The target is a Mth938-like domain-containing protein from Alphaproteobacteria, and the sequence shown may be only one domain of it. The binder is a nanobody, a single antibody domain that meets its target mainly through three variable loops, CDR1, CDR2 and CDR3. Every structure and every outcome described here is computed; none has been checked in the laboratory.

Target sequence: MTTPTDKTLPMPDPSERQVIQSYGDGGFRVSNVRHDGAIIVTASRTVAWADAAVAALAPETMAEEIDVLVIGCGTRATFVTPAIRETFKRRGVALEVADTPAACRTYNILLSEGRRVAAALLPVP

Starting nanobody sequence: QVQLVESGGGSVQAGGSLRLSCAASGSTFFIQIMAWFRQAPGKGREGVAVITSDGKTYDAVKGRFTISQDNAKNTLYLQMNSLKPEDTAMYYCAASFLAPISGDWLDEDLFDYWGQGTQVTVSS

Structure prediction before any mutation:
């Protein structure tokens, strides 16, 4: 019997949590898959963030129920309007805003603790 | 959560060797890189070596220190040879869930999980 991470998992289980492994060069590696450009990550899926704009974010953008949205603003954290914060607050979603490296770290930490977390990430060079 | 516990520190004469160990437990599946840092009295903490989960290594102390890992035991090692008095420091094990494509992998701000440290003292 090999370890659980070797031969006992012939294909990634669809329920396998999406872990951000790296960032840079305008993209991300998530659960061994490279994604160029801005992305939205949840525990179950990673998709392109078509608008790549914080102003366009809404709870519906995540496509699943979450308690925390981590926003990675690129190389520096930027301002998130009170209106956007209130929209998420009404749905019980806390916002964590940071530069993209910090956002990736926060997402993985919260995911590893079993939290219902998503990340909306602008890329960095 | 990840817990890191170092061992193997101690006192040794210059020219001697020590092997440090770091046992990792908890959410270890998420770890992408592990590293050794050290801090001498009155100085900032500096990176010593880093290793990725797929075995690539990056060293700051050329030719004398070797980082390695045993993934089956979730254990990180630092083999320290030809020790000098200036190697005297508290040595820390650190882990990160991220391996950025570029940049300084020995930057302590990359690491979110740290052990309590193990003291290495090298006498002349």
């Amino acid at each position: 019997m090999t370890t659980p991470t070797d031969k006992t998992l012939p294909m990634p289980d669809p329920s396998e949590r999406q872990v951000i492994q790296s960032y840079g060069d305008g993209g991300f590696r998530v659960s061994n898959v490279r994604h160029d450009g801005a992305i939205i990550v949840t525990a179950s899926r990673t998709v392109a963030w078509a608008d790549a704009a914080v102003a366009a974010l809404a709870p519906e953008t995540m496509a699943e129920e979450i308690d925390v949205l981590v926003i990675g603003c690129g190389t520096r954290a930027t301002f998130v309007t009170p209106a956007i914060r209130e929209t998420f607050k009404r749905r019980g979603v806390a916002l964590e805003v940071a530069d993209t490296p910090a956002a990736c770290r926060t997402y993985n930490i919260l995911l590893s603790e079993g939290r219902r977390v998503a990340a909306a990430l602008l890329p960095v060079p | 959560q990840v817990q890191l516990v170092e061992s193997g520190g101690g006192s040794v004469q210059a020219g001697g060797s020590l092997r440090l160990s770091c046992a990792a437990s908890g959410s270890t599946f998420f770890i992408q890189i592990m590293a050794w840092f050290r801090q001498a009295p009155g100085k900032g903490r500096e990176g010593v070596a880093v290793i990725t989960s797929d075995g690539k290594t990056y060293d700051a102390v050329k030719g004398r220190f070797t980082i390695s890992q045993d993934n089956a035991k979730n254990t990180l090692y630092l083999q320290m040879n030809s020790l000098k008095p200036e190697d005297t420091a508290m040595y820390y094990c650190a882990a990160s869930f991220l391996a950025p494509i570029s940049g300084d992998w020995l930057d302590e701000d990359l690491f979110d999980y740290w052990g309590q440290g193990t003291q290495v003292t090298v006498s002349s």

Residues are numbered straight along each chain, not by an antibody scheme.

The site on the target combines a short strand, Gln21 to Tyr23, with the loops on either side of it and a helix running from Cys104 past Ser112. It is largely nonpolar, with Val19, Ile20, Ile109 and Leu111, but it also offers a positive charge at Arg105 and a negative one at Asp25.

In the starting model, Phe30 in CDR1 rests on the target's Val19, Leu111 and Ser112, and Gln32 meets Gln21. CDR3 does most of the work. Phe97 covers Asn108, Ile109 and Ser112, while Leu98 spreads over Ile20, Gln21, Tyr23, Cys104 and Arg105. Ala99 and Ile101 form backbone-to-backbone hydrogen bonds with Gln21 and Tyr23. Pro100 leans on Tyr23, and Asp112 forms a salt bridge with Arg105.

The first round carries Ser27→Ala/Phe97→Gln, and the pair is predicted to impair binding severely. In the parent sequence, Ser27 in CDR1 only grazes the target's Ser112, whereas Phe97 in CDR3 covers Asn108, Ile109 and Ser112. With both mutations the model no longer places the binder with confidence. Polar glutamine probably suits the surface around Ile109 less well than an aromatic ring does, though the pair doesn't separate the two effects. The parent sequence stays.

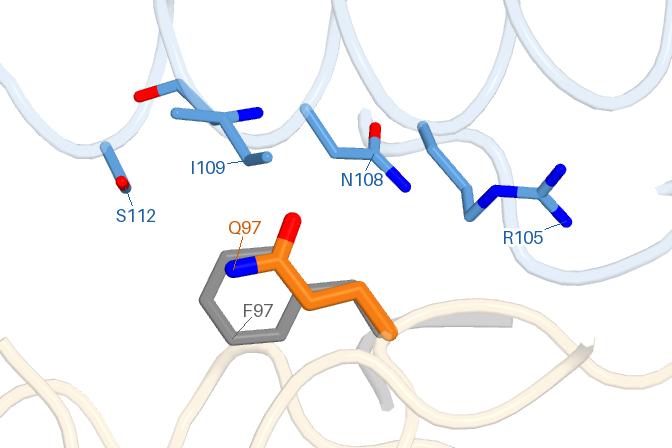
Phe97→Gln, with the old side chain in gray, the new one in orange, and the target's Arg105, Asn108, Ile109 and Ser112 in blue. Only one of the repeated predictions is pictured each time, with dashes for its possible hydrogen bonds; only those that persist from model to model count as bonds in the text.

Round two makes three CDR3 changes, Phe97→Leu/Leu98→Phe/Tyr113→Ile. Together they are predicted to impair binding severely, so the parent sequence is kept. Phe97 and Leu98 sit side by side over the target's helix and strand, and Tyr113 lightly touches Ile109 and Ser112. No reliable arrangement replaces these contacts. All the new residues are nonpolar, so size may matter here: the larger ring has moved from position 97 to position 98.

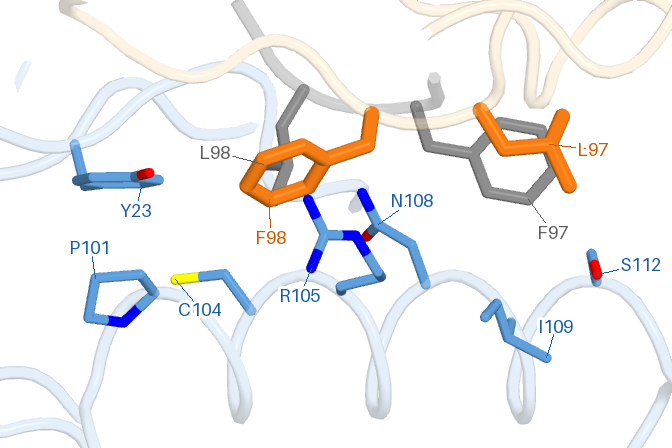
Phe97→Leu and Leu98→Phe beside the target's Tyr23, Pro101, Cys104, Arg105, Asn108, Ile109 and Ser112.

Next comes Leu98→Met/Asp112→Lys/Tyr113→Trp, again all in CDR3, and binding is predicted to be impaired, though less drastically. The parent sequence carries on. Its Asp112 pairs with the target's Arg105 and also touches Ile109. Lysine reverses that charge, so repulsion from Arg105 is a likely contributor. The model gives no trustworthy pose from which to judge Met98 or Trp113.

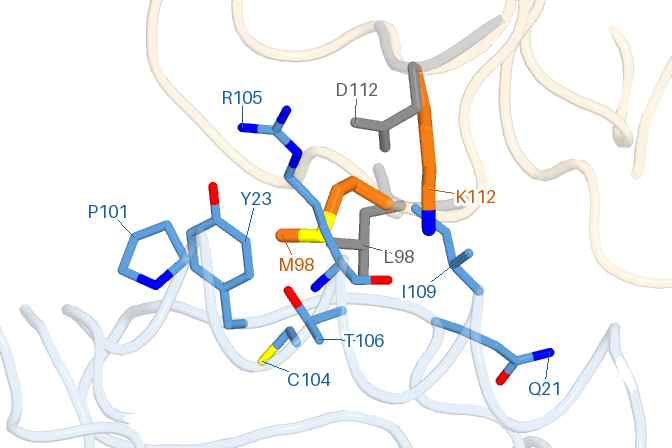
Leu98→Met and Asp112→Lys, laid onto the earlier pose, near the target's Gln21, Tyr23, Cys104, Arg105 and Ile109.

Gln32→Ser/Ala99→Thr, one mutation in CDR1 and one in CDR3, is predicted to impair binding, and the parent sequence remains. Gln32 rests against the target's Gln21, while the shorter Ser32 just reaches it. Thr99 keeps the backbone-to-backbone hydrogen bond that Ala99 makes with Gln21. Elsewhere, Phe97 loses its contact with Ser112. The shorter side chain at position 32 may explain part of the loss.

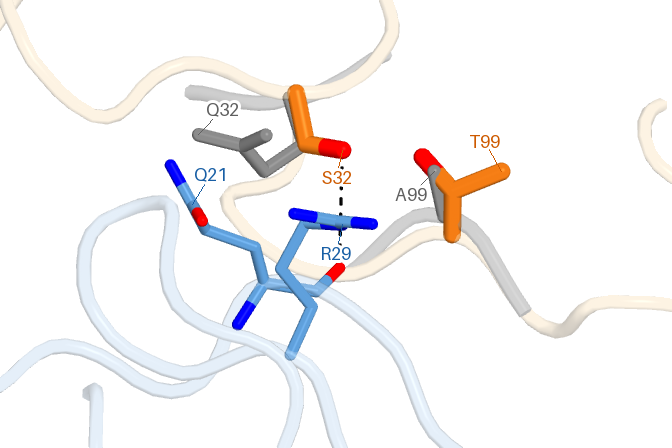
Gln32→Ser and Ala99→Thr, with the target's Gln21 and Arg29.

The fifth round combines Phe30→Gln/Gln32→Thr in CDR1 with Ala99→Leu in CDR3. Binding is predicted to be impaired, so nothing is carried forward. Phe30 had covered the target's Val19, Leu111 and Ser112, Gln32 had met Gln21, and Ala99 had bonded to Gln21 through its backbone. None of this can be traced with confidence in the variant. Replacing an aromatic ring with a polar amide beside Val19 and Leu111 is a plausible cost.

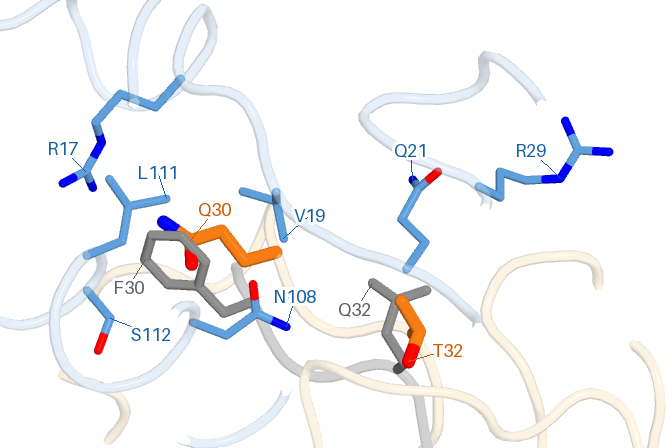
Phe30→Gln and Gln32→Thr, with the target's Val19, Gln21, Leu111 and Ser112 among the residues drawn.

Phe29→Tyr/Ser102→Tyr/Phe111→Tyr places a tyrosine at one CDR1 and two CDR3 positions, and it is predicted to improve binding. None of the three original residues touches the target steadily. Tyr29 now lies against Pro14 and Ser15 and hydrogen-bonds to the backbone of Ser15. Tyr102 hydrogen-bonds to Asp25 and also covers Pro125, while Tyr111 only brushes Arg105. Leu98 gives up Gln21. Tyrosine's mix of ring and hydroxyl probably helps, but no single mutation can be credited. This triple mutant becomes the parent sequence.

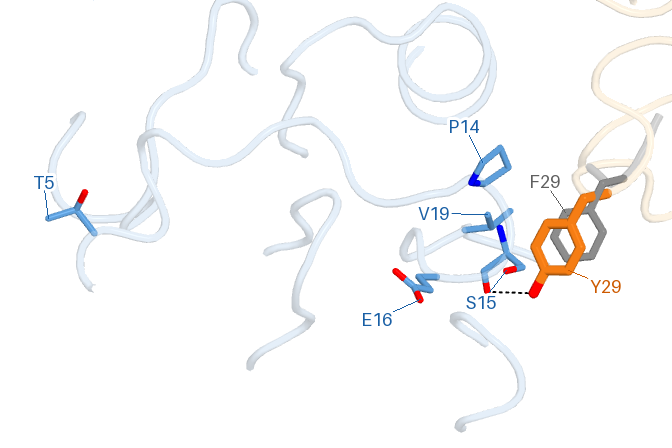
Phe29→Tyr, with the target's Thr5, Pro14, Ser15, Glu16 and Val19.

In round seven, Gln32→Leu in CDR1 joins Asp109→Arg in CDR3. The combination is predicted to impair binding, leaving the parent sequence in place. Leu32 still touches the target's Gln21, but Arg109 loses the backbone hydrogen bond that Asp109 makes to Arg105. The pose shifts, bringing Leu98 back onto Gln21 and Trp105 of the binder onto Pro4. Setting one arginine beside another probably causes repulsion that these gains don't offset.

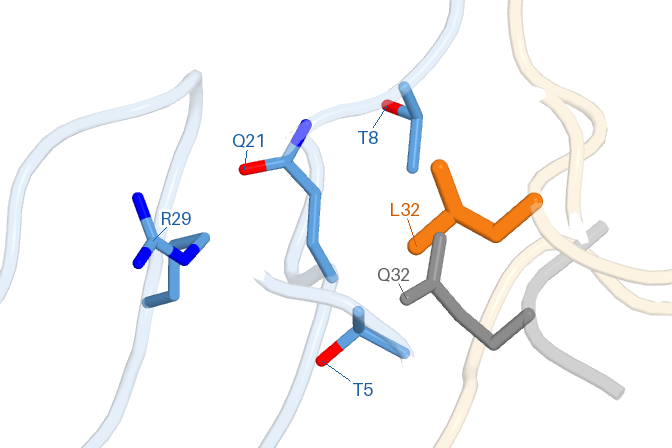
Gln32→Leu, with the target's Thr5, Thr8, Gln21 and Arg29.

Tyr29→Asn/Phe30→Ser in CDR1, together with Leu110→Phe in CDR3, is predicted to impair binding severely. The parent sequence is retained. There, Tyr29 holds Pro14 and Ser15, Phe30 covers Pro14, Val19, Leu111 and Ser112, and Leu110 sits at the edge of Arg105. The variant yields no dependable pose. Two aromatic side chains are replaced by small polar ones, which probably strips nonpolar cover from this part of the target.

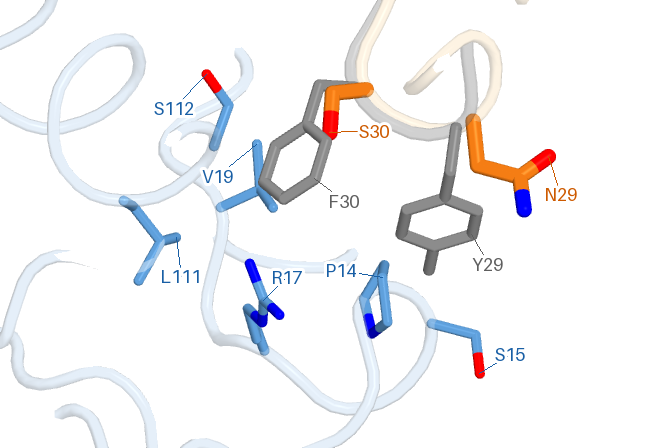
Tyr29→Asn and Phe30→Ser, laid onto the earlier pose, with the target's Pro14, Ser15, Val19, Leu111 and Ser112 among those drawn.

Ser96→Thr/Ala99→Ser/Asp109→Ser stays within CDR3 and is predicted to impair binding; the parent sequence stands. Position 96 has no steady contact before or after. Ser99 keeps its backbone bond with the target's Gln21 but loses the one to Ser22, and Ser109 loses the backbone bond to Arg105. Ile101 also lets go of Ser22 and Asp25. The result fits this loss of hydrogen bonds, whichever mutation is behind it.

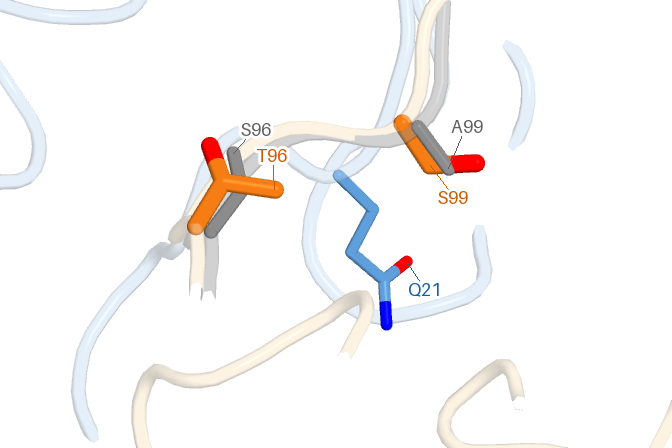
Ser96→Thr and Ala99→Ser, with the target's Gln21.

Round ten brings Phe30→Lys in CDR1 and Leu98→Tyr/Asp109→Glu in CDR3, and the trio is predicted to impair binding. The parent sequence survives unchanged. The binder adopts a different pose, in which Lys30 forms a salt bridge with the target's Asp25 and touches Pro125. Tyr98 hydrogen-bonds to Asp25 and lies against Gly24 and Arg34. Glu109 no longer reaches Arg105. The new polar contacts apparently don't repay the nonpolar cover that Phe30 and Leu98 provided.

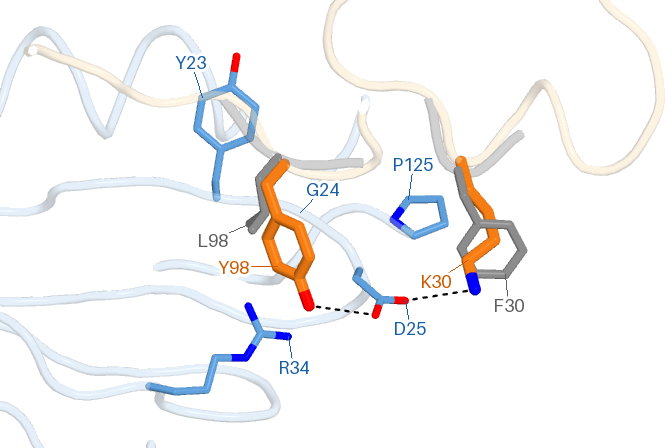
Phe30→Lys and Leu98→Tyr, with the old binder laid onto the new pose, near the target's Tyr23, Gly24, Asp25, Arg34 and Pro125.

With Pro100→Tyr/Tyr111→Glu/Asp112→Ile, all in CDR3, binding is predicted to be severely impaired, and the parent sequence is kept. Pro100 rests on the target's Tyr23, Tyr111 skims Arg105, and Asp112 forms a salt bridge with Arg105. The variant's pose is too uncertain to show what replaces them. Isoleucine carries no charge, so losing that salt bridge is a likely part of the damage.

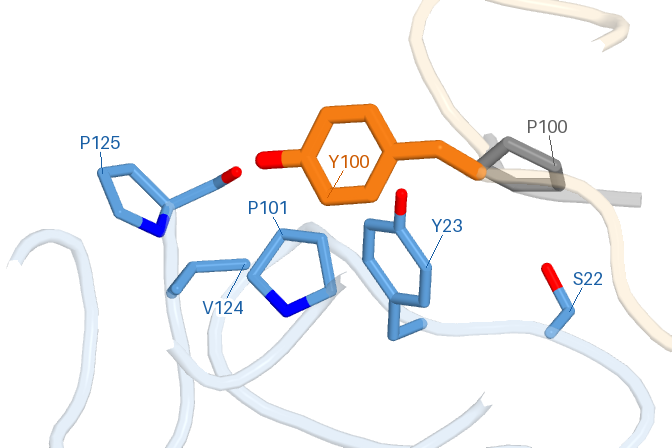
Pro100→Tyr, laid onto the earlier pose, with the target's Ser22, Tyr23, Pro101, Val124 and Pro125.

Tyr29→Gln in CDR1 and Pro100→Arg/Ile101→Val in CDR3 are together predicted to impair binding severely, so the parent sequence holds. Tyr29 meets the target's Pro14 and Ser15, Pro100 meets Tyr23, and Ile101 covers Tyr23, Gly24 and Asp25 while its backbone bonds to Ser22 and Tyr23. No confident arrangement emerges for the mutant. A long, charged arginine may fit poorly where a compact proline sat, but the three effects remain tangled.

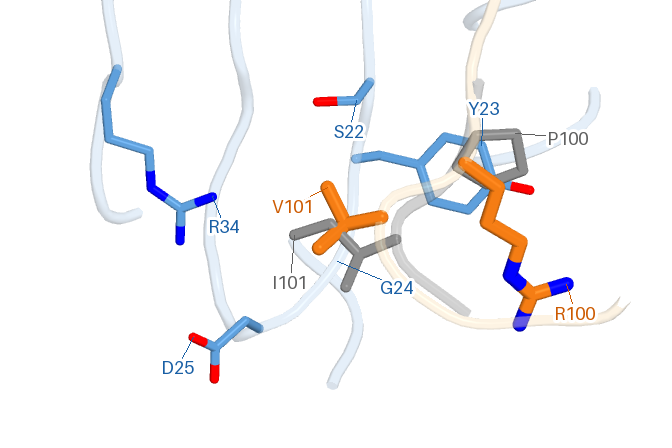
Pro100→Arg and Ile101→Val, with the target's Ser22, Tyr23, Gly24, Asp25 and Arg34.

Ser96→Thr/Leu98→Ala/Asp109→Ser, again in CDR3, is predicted to improve binding greatly, and it becomes the parent sequence. Ala98 gives up the target's Ile20 but keeps Tyr23, Cys104 and Arg105. The pose shifts: Phe97 gains a backbone hydrogen bond to Asn108, Ala99 gains one with Tyr23, and Tyr113 settles on Ile109, although contacts with Ser22 and Ser112 are lost. Less bulk at position 98 may allow this closer fit. Thr96 and Ser109 also appeared in round nine, alongside Ser99 and Leu98, so they don't guarantee a gain.

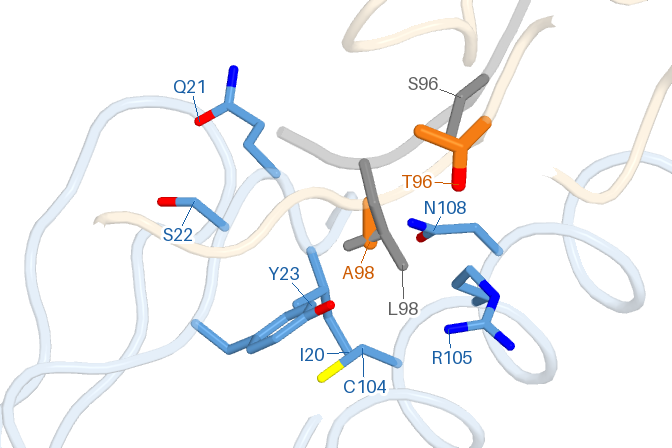
Ser96→Thr and Leu98→Ala, with the target's Ile20, Gln21, Ser22, Tyr23, Cys104, Arg105 and Asn108.

Ala98→Met/Leu110→Trp enlarges two CDR3 side chains and is predicted to impair binding severely. The parent sequence is unchanged. Ala98 lies against the target's Tyr23, Cys104 and Arg105, and Leu110 skirts Tyr23 and Arg105. The model can't settle on a pose for the double mutant. Extra bulk in this confined stretch is the likeliest problem, though either residue could be responsible.

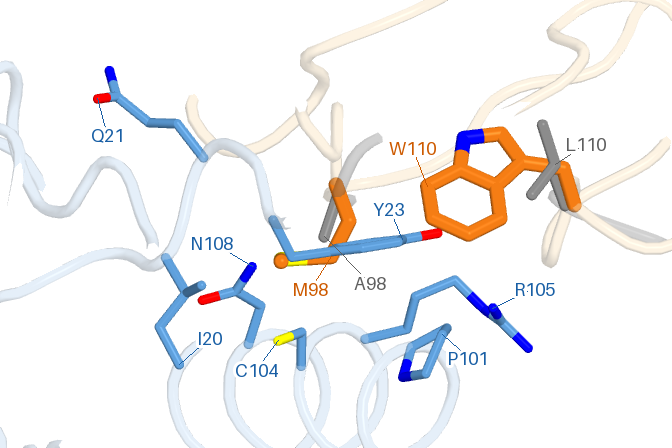
Ala98→Met and Leu110→Trp, laid onto the earlier pose, with the target's Ile20, Gln21, Tyr23, Cys104, Arg105 and Asn108 among those drawn.

For Tyr29→Ser in CDR1 with Ala99→Val in CDR3, predicted binding is essentially unchanged, and the parent sequence stays. Ser29 loses the contact Tyr29 made with the target's Pro14. Val99 keeps the backbone bonds with Gln21 and Tyr23, and its larger nonpolar side chain also reaches Ser22. A small loss and a small gain may cancel out.

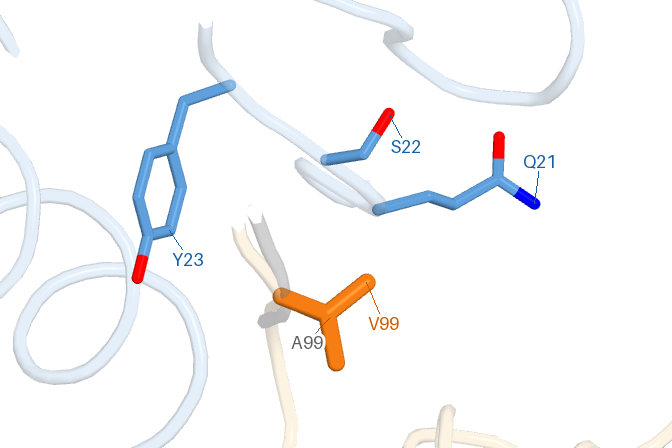
Ala99→Val, with the target's Gln21, Ser22 and Tyr23.

Ala98→Gly/Ser109→Gly/Leu110→Ile, three CDR3 mutations, is predicted to impair binding severely; the parent sequence remains. Gly98 only skims Ile20, Gln21, Tyr23 and Arg105 of the target, where Ala98 had made firmer contact. Positions 109 and 110 keep their light touches, but Asp112 and Tyr113 both come away from Ile109. Glycine has no side chain to bury, which may weaken the centre of the loop.

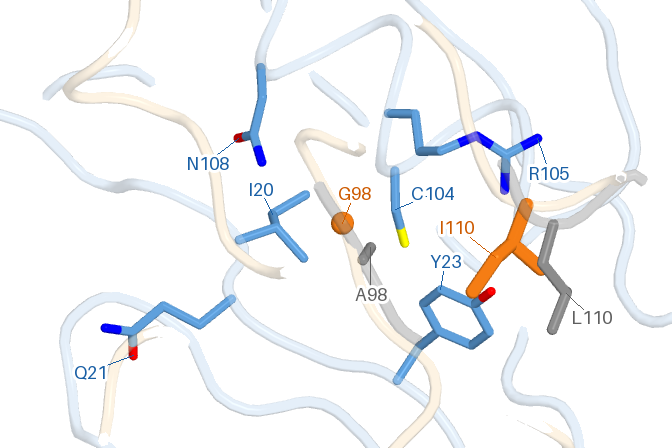
Ala98→Gly and Leu110→Ile, with the target's Ile20, Gln21, Tyr23, Cys104, Arg105 and Asn108.

Ile33→Leu in CDR1 and Thr52→Ser in CDR2 are together predicted to improve binding, and the pair is carried forward. Neither position has a steady contact with the target, before or after. Both mutations are conservative, and the contacts don't explain the gain.

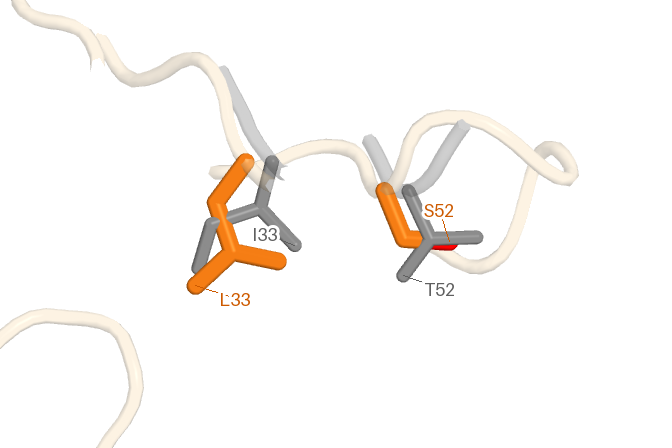
Ile33→Leu and Thr52→Ser, with no target residue close enough to be drawn.

The best design overall is therefore this last parent sequence, which combines Phe29→Tyr, Ile33→Leu, Thr52→Ser, Ser96→Thr, Leu98→Ala, Ser102→Tyr, Asp109→Ser and Phe111→Tyr. It is predicted to bind far better than the starting nanobody.

Final nanobody sequence: QVQLVESGGGSVQAGGSLRLSCAASGSTYFIQLMAWFRQAPGKGREGVAVISSDGKTYDAVKGRFTISQDNAKNTLYLQMNSLKPEDTAMYYCAATFAAPIYGDWLDESLYDYWGQGTQVTVSS

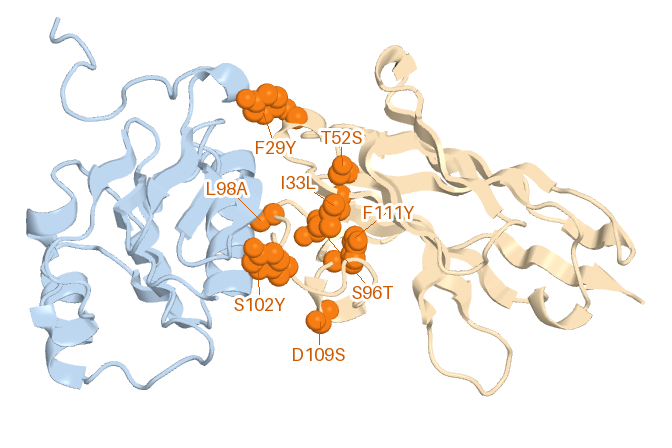
The whole final complex, with the target in pale blue, the binder in pale orange, and the side chains that differ from the start as orange spheres.

What the predictions favor is a CDR3 that lies close along the target's strand and helix, supported by CDR1. Binder positions 30 and 97 appear to want large aromatic side chains: Phe30 over Val19 and Leu111, Phe97 over Asn108 and Ile109. Every polar or smaller replacement tried there came in a losing combination. Position 98 seems to want a small nonpolar residue. Alanine arrived with the largest gain, while bulkier side chains and glycine all fell in losing rounds.

At position 99, the backbone bonds to the strand matter most, and alanine or valine is tolerated. Pro100 and Ile101 are best left alone on present evidence, as is Gln32 facing Gln21. Position 112 calls for a negative charge to pair with Arg105, and positive charge nearby, at 109 or 112, is best avoided. Tyrosines at 29, 102 and 111 arrived together with a gain, yet Tyr29 looks dispensable when Val99 is present.

Almost every round mixed several mutations, so these are leanings rather than rules. Testing Ala98 alone, and separating Leu33 from Ser52, would sharpen them most.